The target is an arginine repressor from Acidobacteriota, possibly a single domain of it: MTKTYRHGQILNLIRSQSIRTQEELAQALHKSGIEVTQVTLSRDIHELGLVKGPQGYQVQERAAPPEEPAALGRAVAEFVRDVKTAQNVIIIKTASGHAQPVAVALDREAWPEIAGTIAGDDTVFAVAPDSRLALKAREKILALLR

The starting design is a 76-residue minibinder: SKRKREVYTFQYKGIRVRIRDPTEEALLKFAQALMKAIEAFMKSSGNKEDKEEFKEMKEALDIAEAFLKFFRKKNS

This is the structural model for those sequences.
């Protein structure tokens, strides 16, 4: 059984049933003919970006498995070279030619910390409602570099 | 509110501006904050390519602001 097939079955199960524990998820997979260890399943949950809500495991809307790998995370990891703030403005330096796709990916996330962006060739300026939210946005971007 | 989230996109030369749910007040704050940040970075930058890019950003912001003020006035 491939990882891709197992991940698909996990997503089907959590969409069709209320599964509240990792053990419950393992049991549901077993009924579907898939044997996994708790360690493997824990890794699968992390990689799929599953979160626990009031009804059990659910897919975080922006963390759903990407058809393109989480566009912002990949774009930031590959192309962002520096992130600074000036008051309520976040300044993002990128590799040449990559400011536009980074800004598009950032806008697609619709973070409440960012009201808008301007992007050129290697620089994105993002505007936050205030300086506190600009610092929070910078921290969120830096977390994607790791 | 029944208002949908709107994203205004404006492109001028190689500069793209995207603003979510712009009100006239938010637009002015956006433009002012960006102009100040751009000017500060132009003063600190020795890189010619950065200065040219920042100058084009200022031009794009001026055009976007003027356009949106005109559009906003016509709709009020």

The site is mainly a β-sheet face, with a helix and loops alongside. The binder's second strand pairs with the target's edge strand around Thr117 and Ala119, while its two helices cover a greasy patch formed by the target's Val89, Ile118, Phe125 and Val127. Below, every residue numbered above 76 belongs to the target.

Nothing here was tested at the bench; all structures and binding effects are computed. Each variant is compared with the parent sequence, the best design up to that point.

## Valine and isoleucine trade places

Q: What does V17I+I19V do on the pairing strand?

A: It comes out ahead in the prediction and becomes the parent sequence. Ile17 packs on the target's Ile118, as valine did, and position 19 still only grazes Ala115 and Gly116. The binder shifts, perhaps to a snugger fit, but the contacts offer no clear explanation.

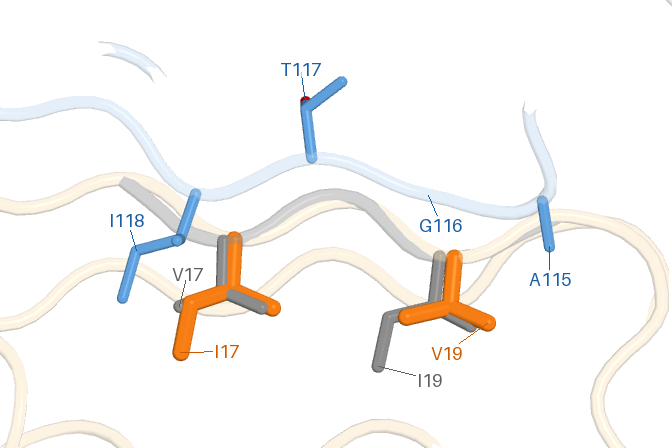
V17I+I19V near the target's Ala115 to Ile118, with old side chains gray, new ones orange and target residues blue. Dashes in these pictures mark polar contacts in a single prediction; only those that persist from model to model count as bonds in the text.

## Lysine and glycine

Q: How does R16K+M57G fare?

A: Predicted binding is sharply reduced, and no reliable bound arrangement emerges. In the parent, Arg16 pairs with the target's Ala119 through its backbone, which lysine could also do. Met57, in the second helix, covers Ile118, Ala119, Thr123 and Phe125. Glycine removes that side chain and tends to loosen helices, making it a plausible culprit.

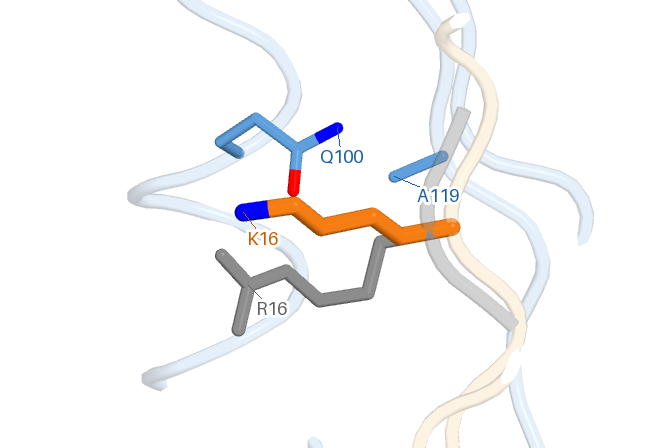
R16K beside the target's Gln100 and Ala119.

## Across strand and helices

Q: What happens with I15L+L34M+E53N?

A: This variant falls far behind in the prediction, with no convincing placement on the target. The binder's Ile15 and Leu34 both pack on Ile118 in the parent, while Glu53 hydrogen-bonds to the target's backbone from Asp121 to Thr123. Asparagine may be too short for that job, though the reshaped hydrophobic residues could also matter.

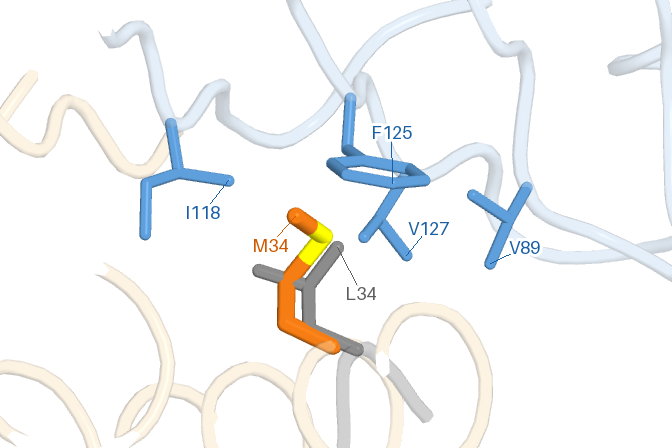
L34M, laid onto the earlier pose, with the target's Val89, Ile118, Phe125 and Val127.

## Two serines

Q: What about R18S+A33S?

A: It is expected to be a much stronger binder and is carried forward. Ser18 gives up arginine's salt bridge to the target's Asp107 but hydrogen-bonds to both Asp107 and Thr117. The binder's Arg16 takes over the salt bridge and packs on Val104, suggesting that the smaller neighbour makes room. In the first helix, Ser33 rests on Val127, where alanine only brushed Asn88 and Val89. Either mutation could contribute.

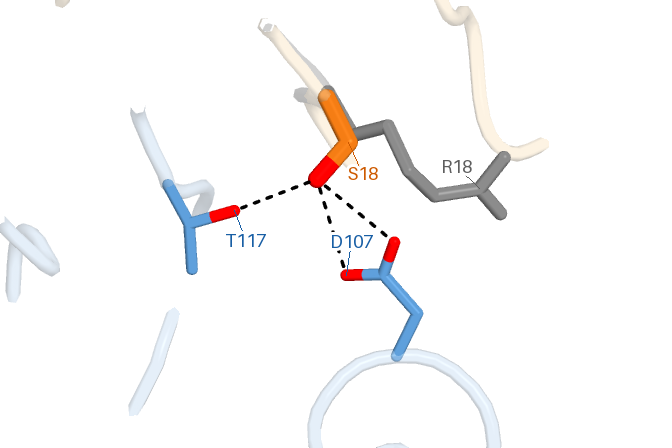
R18S with the target's Asp107 and Thr117.

## Rearranging charges

Q: Does Q11R+E56L+F67R make a difference?

A: Predicted binding is essentially unchanged, so the parent stays. Arg11, on the first strand, hydrogen-bonds to the target's Gln100 just as glutamine did. Positions 56 and 67, in the second helix, make no lasting contact before or after.

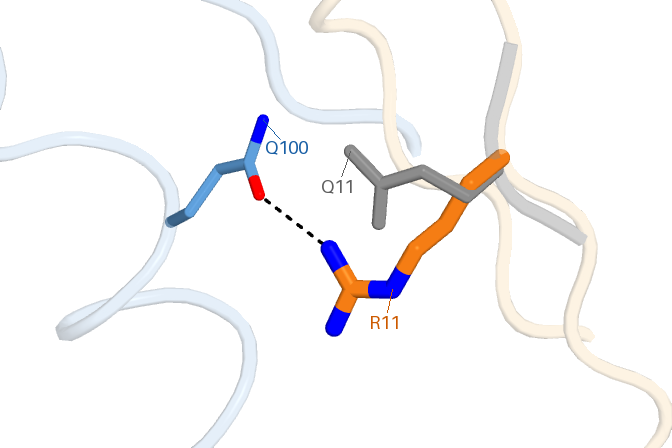
Q11R beside the target's Gln100.

## Along the second helix

Q: Where does D50M+L61Q land?

A: Well behind in the prediction. Asp50 formed a salt bridge with the target's Lys93, whereas neutral Met50 only skims Lys84 and Ile91. Gln61 loses leucine's contact with Ile118, and the binder shifts. The missing charge pair is a likely cost, and polar glutamine may also sit poorly beside the greasy patch.

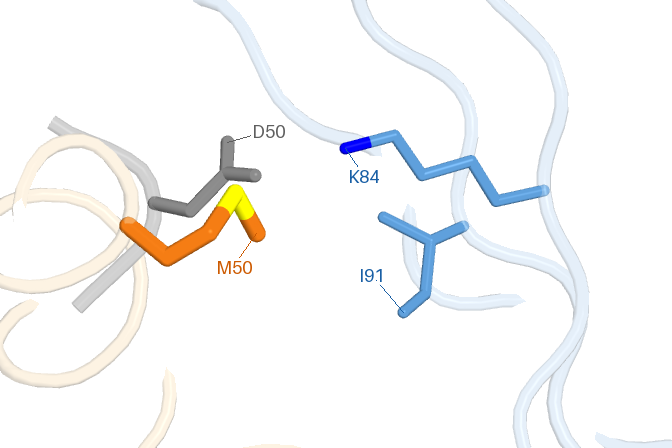
D50M near the target's Lys84 and Ile91, with the old binder laid onto the new pose.

## Glutamine and tyrosine

Q: How does F30Q+L61Y compare?

A: A much weaker binder is expected. Phe30, in the first helix, lay across the target's Gly116, Thr117 and Val127; Gln30 makes only glancing contact with Asn88. Tyr61 still reaches Ile118, but the binder moves, and its Leu34 and Ile38 lose some packing. Removing hydrophobic cover at position 30 probably hurts, as might tyrosine's bulk.

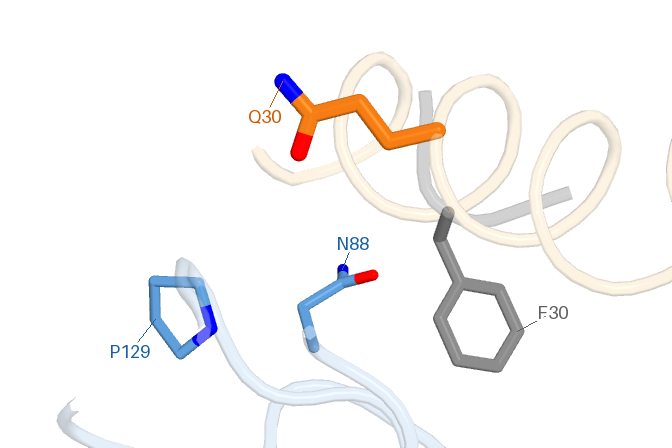
F30Q near the target's Asn88 and Pro129, with the old binder laid onto the new pose.

## Smaller polar side chains

Q: What comes of R16N+F54T?

A: Predicted binding drops steeply, leaving no dependable model of the complex. The parent's Arg16 lies along the target's Gln100 and Val104 and pairs with Asp107, while Phe54 covers Thr123 and Phe125. Asparagine lacks the reach and charge, and threonine the broad ring, so either could be responsible.

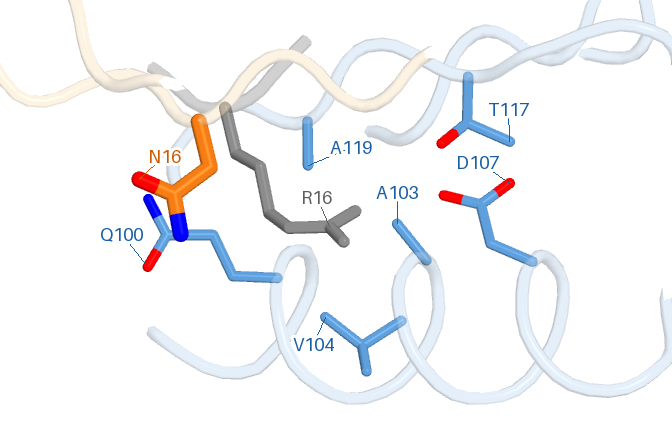
R16N with the target's Gln100, Val104, Asp107 and Ala119.

## Lysine and isoleucine

Q: What is the effect of R20K+A40I?

A: Predicted binding is improved, and this becomes the parent sequence. Lys20 keeps arginine's strand pairing with the target's Ala115 and its packing on Ala110. It adds packing on Ala115 and hydrogen-bonds to the backbone of Trp111 and Ile114 instead of Asp107. Its compact amine may suit this loop's carbonyls. Position 40, in the first helix, has no steady contact either way, though an indirect contribution is possible.

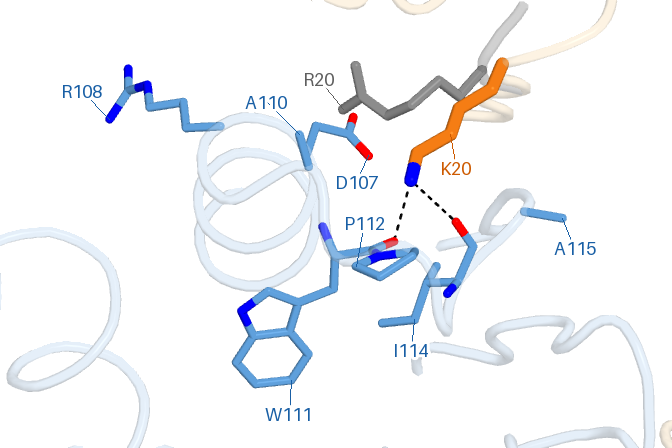
R20K with the target's Asp107, Ala110, Trp111, Ile114 and Ala115.

## Two rings

Q: How does the design respond to I17F+S33P?

A: It comes out far behind in the prediction. Phe17 still packs on the target's Ile118. Pro33 touches Asn88 but loses the hydrogen bond that Ser33 makes to it in the parent, along with the Val127 contact. Proline may strain the helix, and phenylalanine may crowd the strand.

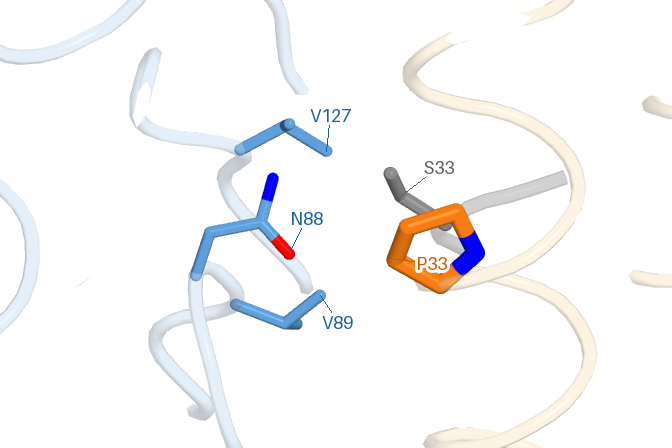
S33P with the target's Asn88, Val89 and Val127.

## A charge reversal

Q: What does A37S+E53R bring?

A: Predicted binding is greatly reduced. Arg53 gains a salt bridge with the target's Asp122, but sits near positive Lys93 and abandons glutamate's hydrogen bonds to the Asp121–Thr123 backbone. That network seems worth more than the new charge pair. Ser37, in the first helix, gains a hydrogen bond to Asn88 but loses alanine's packing on Phe125, another possible cost.

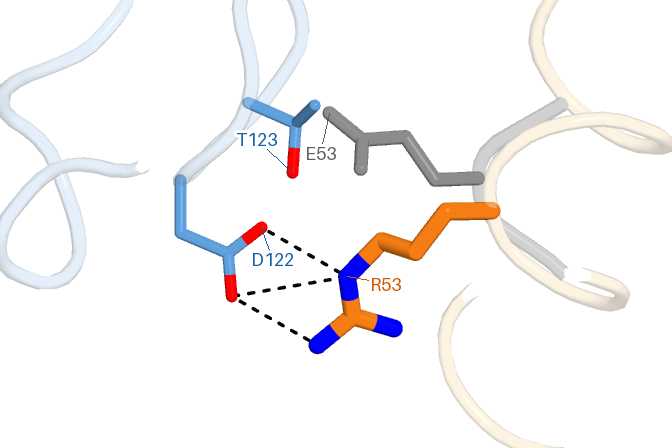
E53R near the target's Asp122 and Thr123, with the old binder laid onto the new pose.

## Along the first helix

Q: And F30L+S33N?

A: The prediction puts it about level with the parent, which is retained. Leu30 trades the target's Gly116 and Thr117 for Ile118 while keeping Val127. Asn33 preserves serine's contacts with Asn88 and Val127 and adds Val89. Both positions appear flexible when their general chemistry is kept.

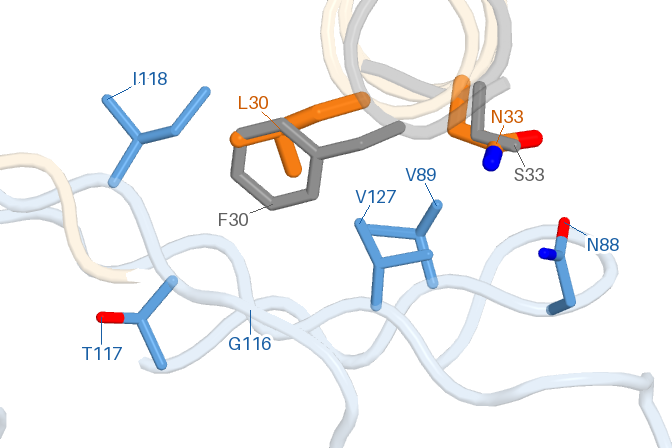
F30L+S33N with the target's Asn88, Val89, Gly116, Thr117, Ile118 and Val127.

## Serine and histidine

Q: How does K20S+E53H do?

A: This variant is expected to bind much more weakly. Ser20 still bonds to the target's Ala115 but no longer reaches Trp111 or Ile114. His53 hardly meets Asp121 and Asp122, losing glutamate's network, and the binder's Asp50 lets go of Lys93. Anchors on two separate loops disappear together, so their costs cannot be separated.

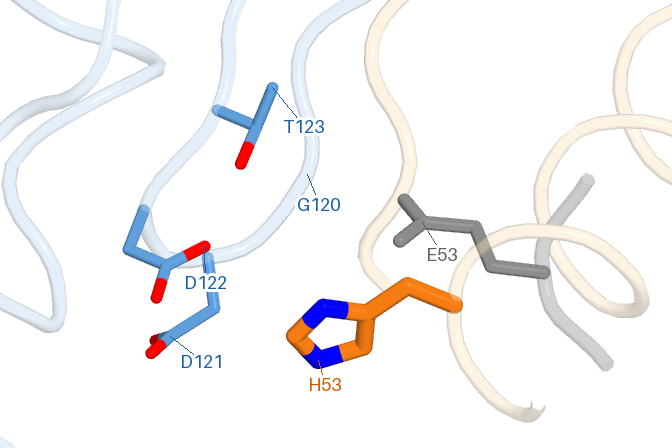
E53H beside the target's Gly120 to Thr123.

## Hydrophobic neighbours

Q: What follows from I15F+R16I?

A: Predicted binding falls a long way, and the model finds no trustworthy way to dock the binder. Ile16 cannot replace arginine's salt bridge to the target's Asp107, and Phe15 may be too bulky where isoleucine met Ile118. Even the earlier variants altering either position lost their placement, though always alongside other mutations.

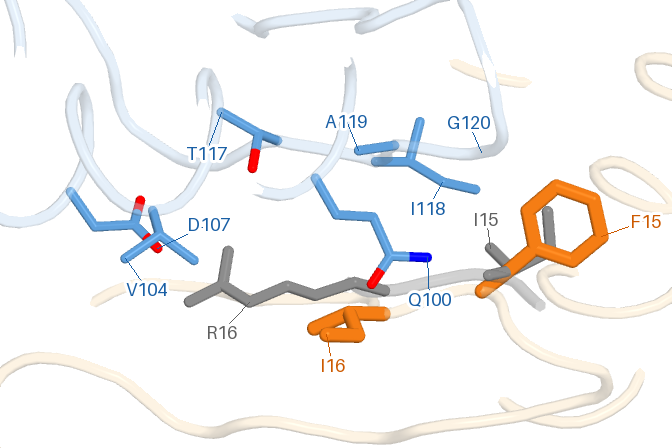
I15F+R16I, laid onto the earlier pose, with the target's Gln100, Val104, Asp107 and Ile118.

## Three scattered positions

Q: What does T9E+A31T+L61A change?

A: It comes out ahead in the prediction and is adopted. Positions 9 and 31, on the first strand and first helix, have no steady target contact before or after, and Ala61 gives up leucine's packing on Ile118. Elsewhere, the binder's Phe30 gains Ile118, Lys36 gains Gln87 and Ile40 gains Ala86, while a few contacts fade. The helices may settle differently, but the cause is unclear. Leu61's contact appears dispensable.

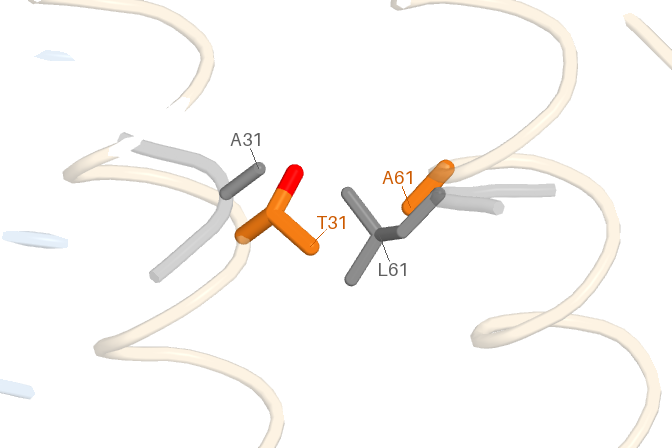
A31T+L61A, with the old binder laid onto the new pose and no target residue near enough to draw.

## Asparagine and tyrosine

Q: How does R3N+F54Y turn out?

A: It lands far behind in the prediction. Position 3, in a loop, stays off the target, and Tyr54 packs on Thr123 and Phe125 as phenylalanine did. However, the binder's Phe30 loses Ile118, and Ile40 loses Ala86 and Gln87. The added hydroxyl may fit badly, though the contacts do not fully explain so large a drop.

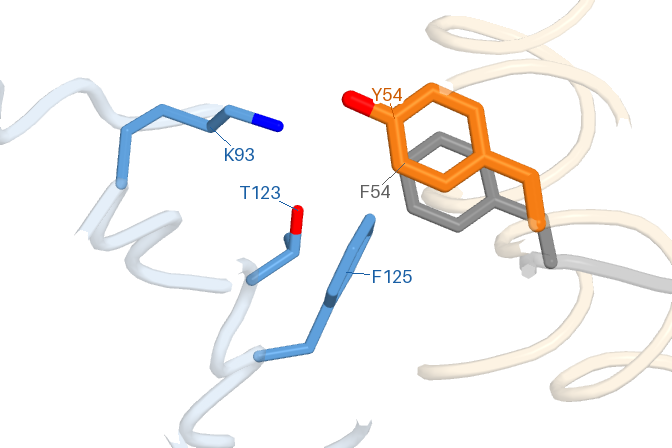
F54Y with the target's Lys93, Thr123 and Phe125.

## What this target wants

The best design carries T9E+V17I+R18S+I19V+R20K+A31T+A33S+A40I+L61A and is predicted to bind far better than the start: SKRKREVYEFQYKGIRISVKDPTEEALLKFTQSLMKAIEIFMKSSGNKEDKEEFKEMKEAADIAEAFLKFFRKKNS

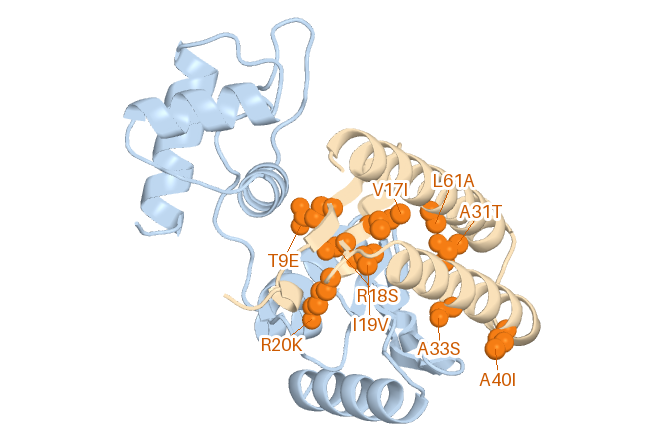
The final complex, with the target pale blue, the binder pale orange and mutated side chains as orange spheres.

Every variant combines mutations, so lessons about single positions are inferences. The predictions favor a binder strand paired with the target's Ala115, Thr117 and Ala119. Along it, they favor isoleucines at 15 and 17 against Ile118, Arg16 and a small polar residue at 18 facing Asp107, and Lys20 reaching the Trp111–Ile114 backbone.

On the helices, they favor hydrophobic cover for the target's sheet from Phe30 or Leu30, Leu34, Ala37, Phe54 and Met57, with serine or asparagine at 33 bonding to Asn88. Position 61 can be small. Asp50 pairs with the target's Lys93, and Glu53 holds the Asp121–Thr123 backbone despite the nearby negative charge.

The predictions argue against replacing Arg16 or Glu53, putting aromatic rings at 15 or 17, adding polar groups at 30 or 54, and placing glycine or proline where the helices meet the target.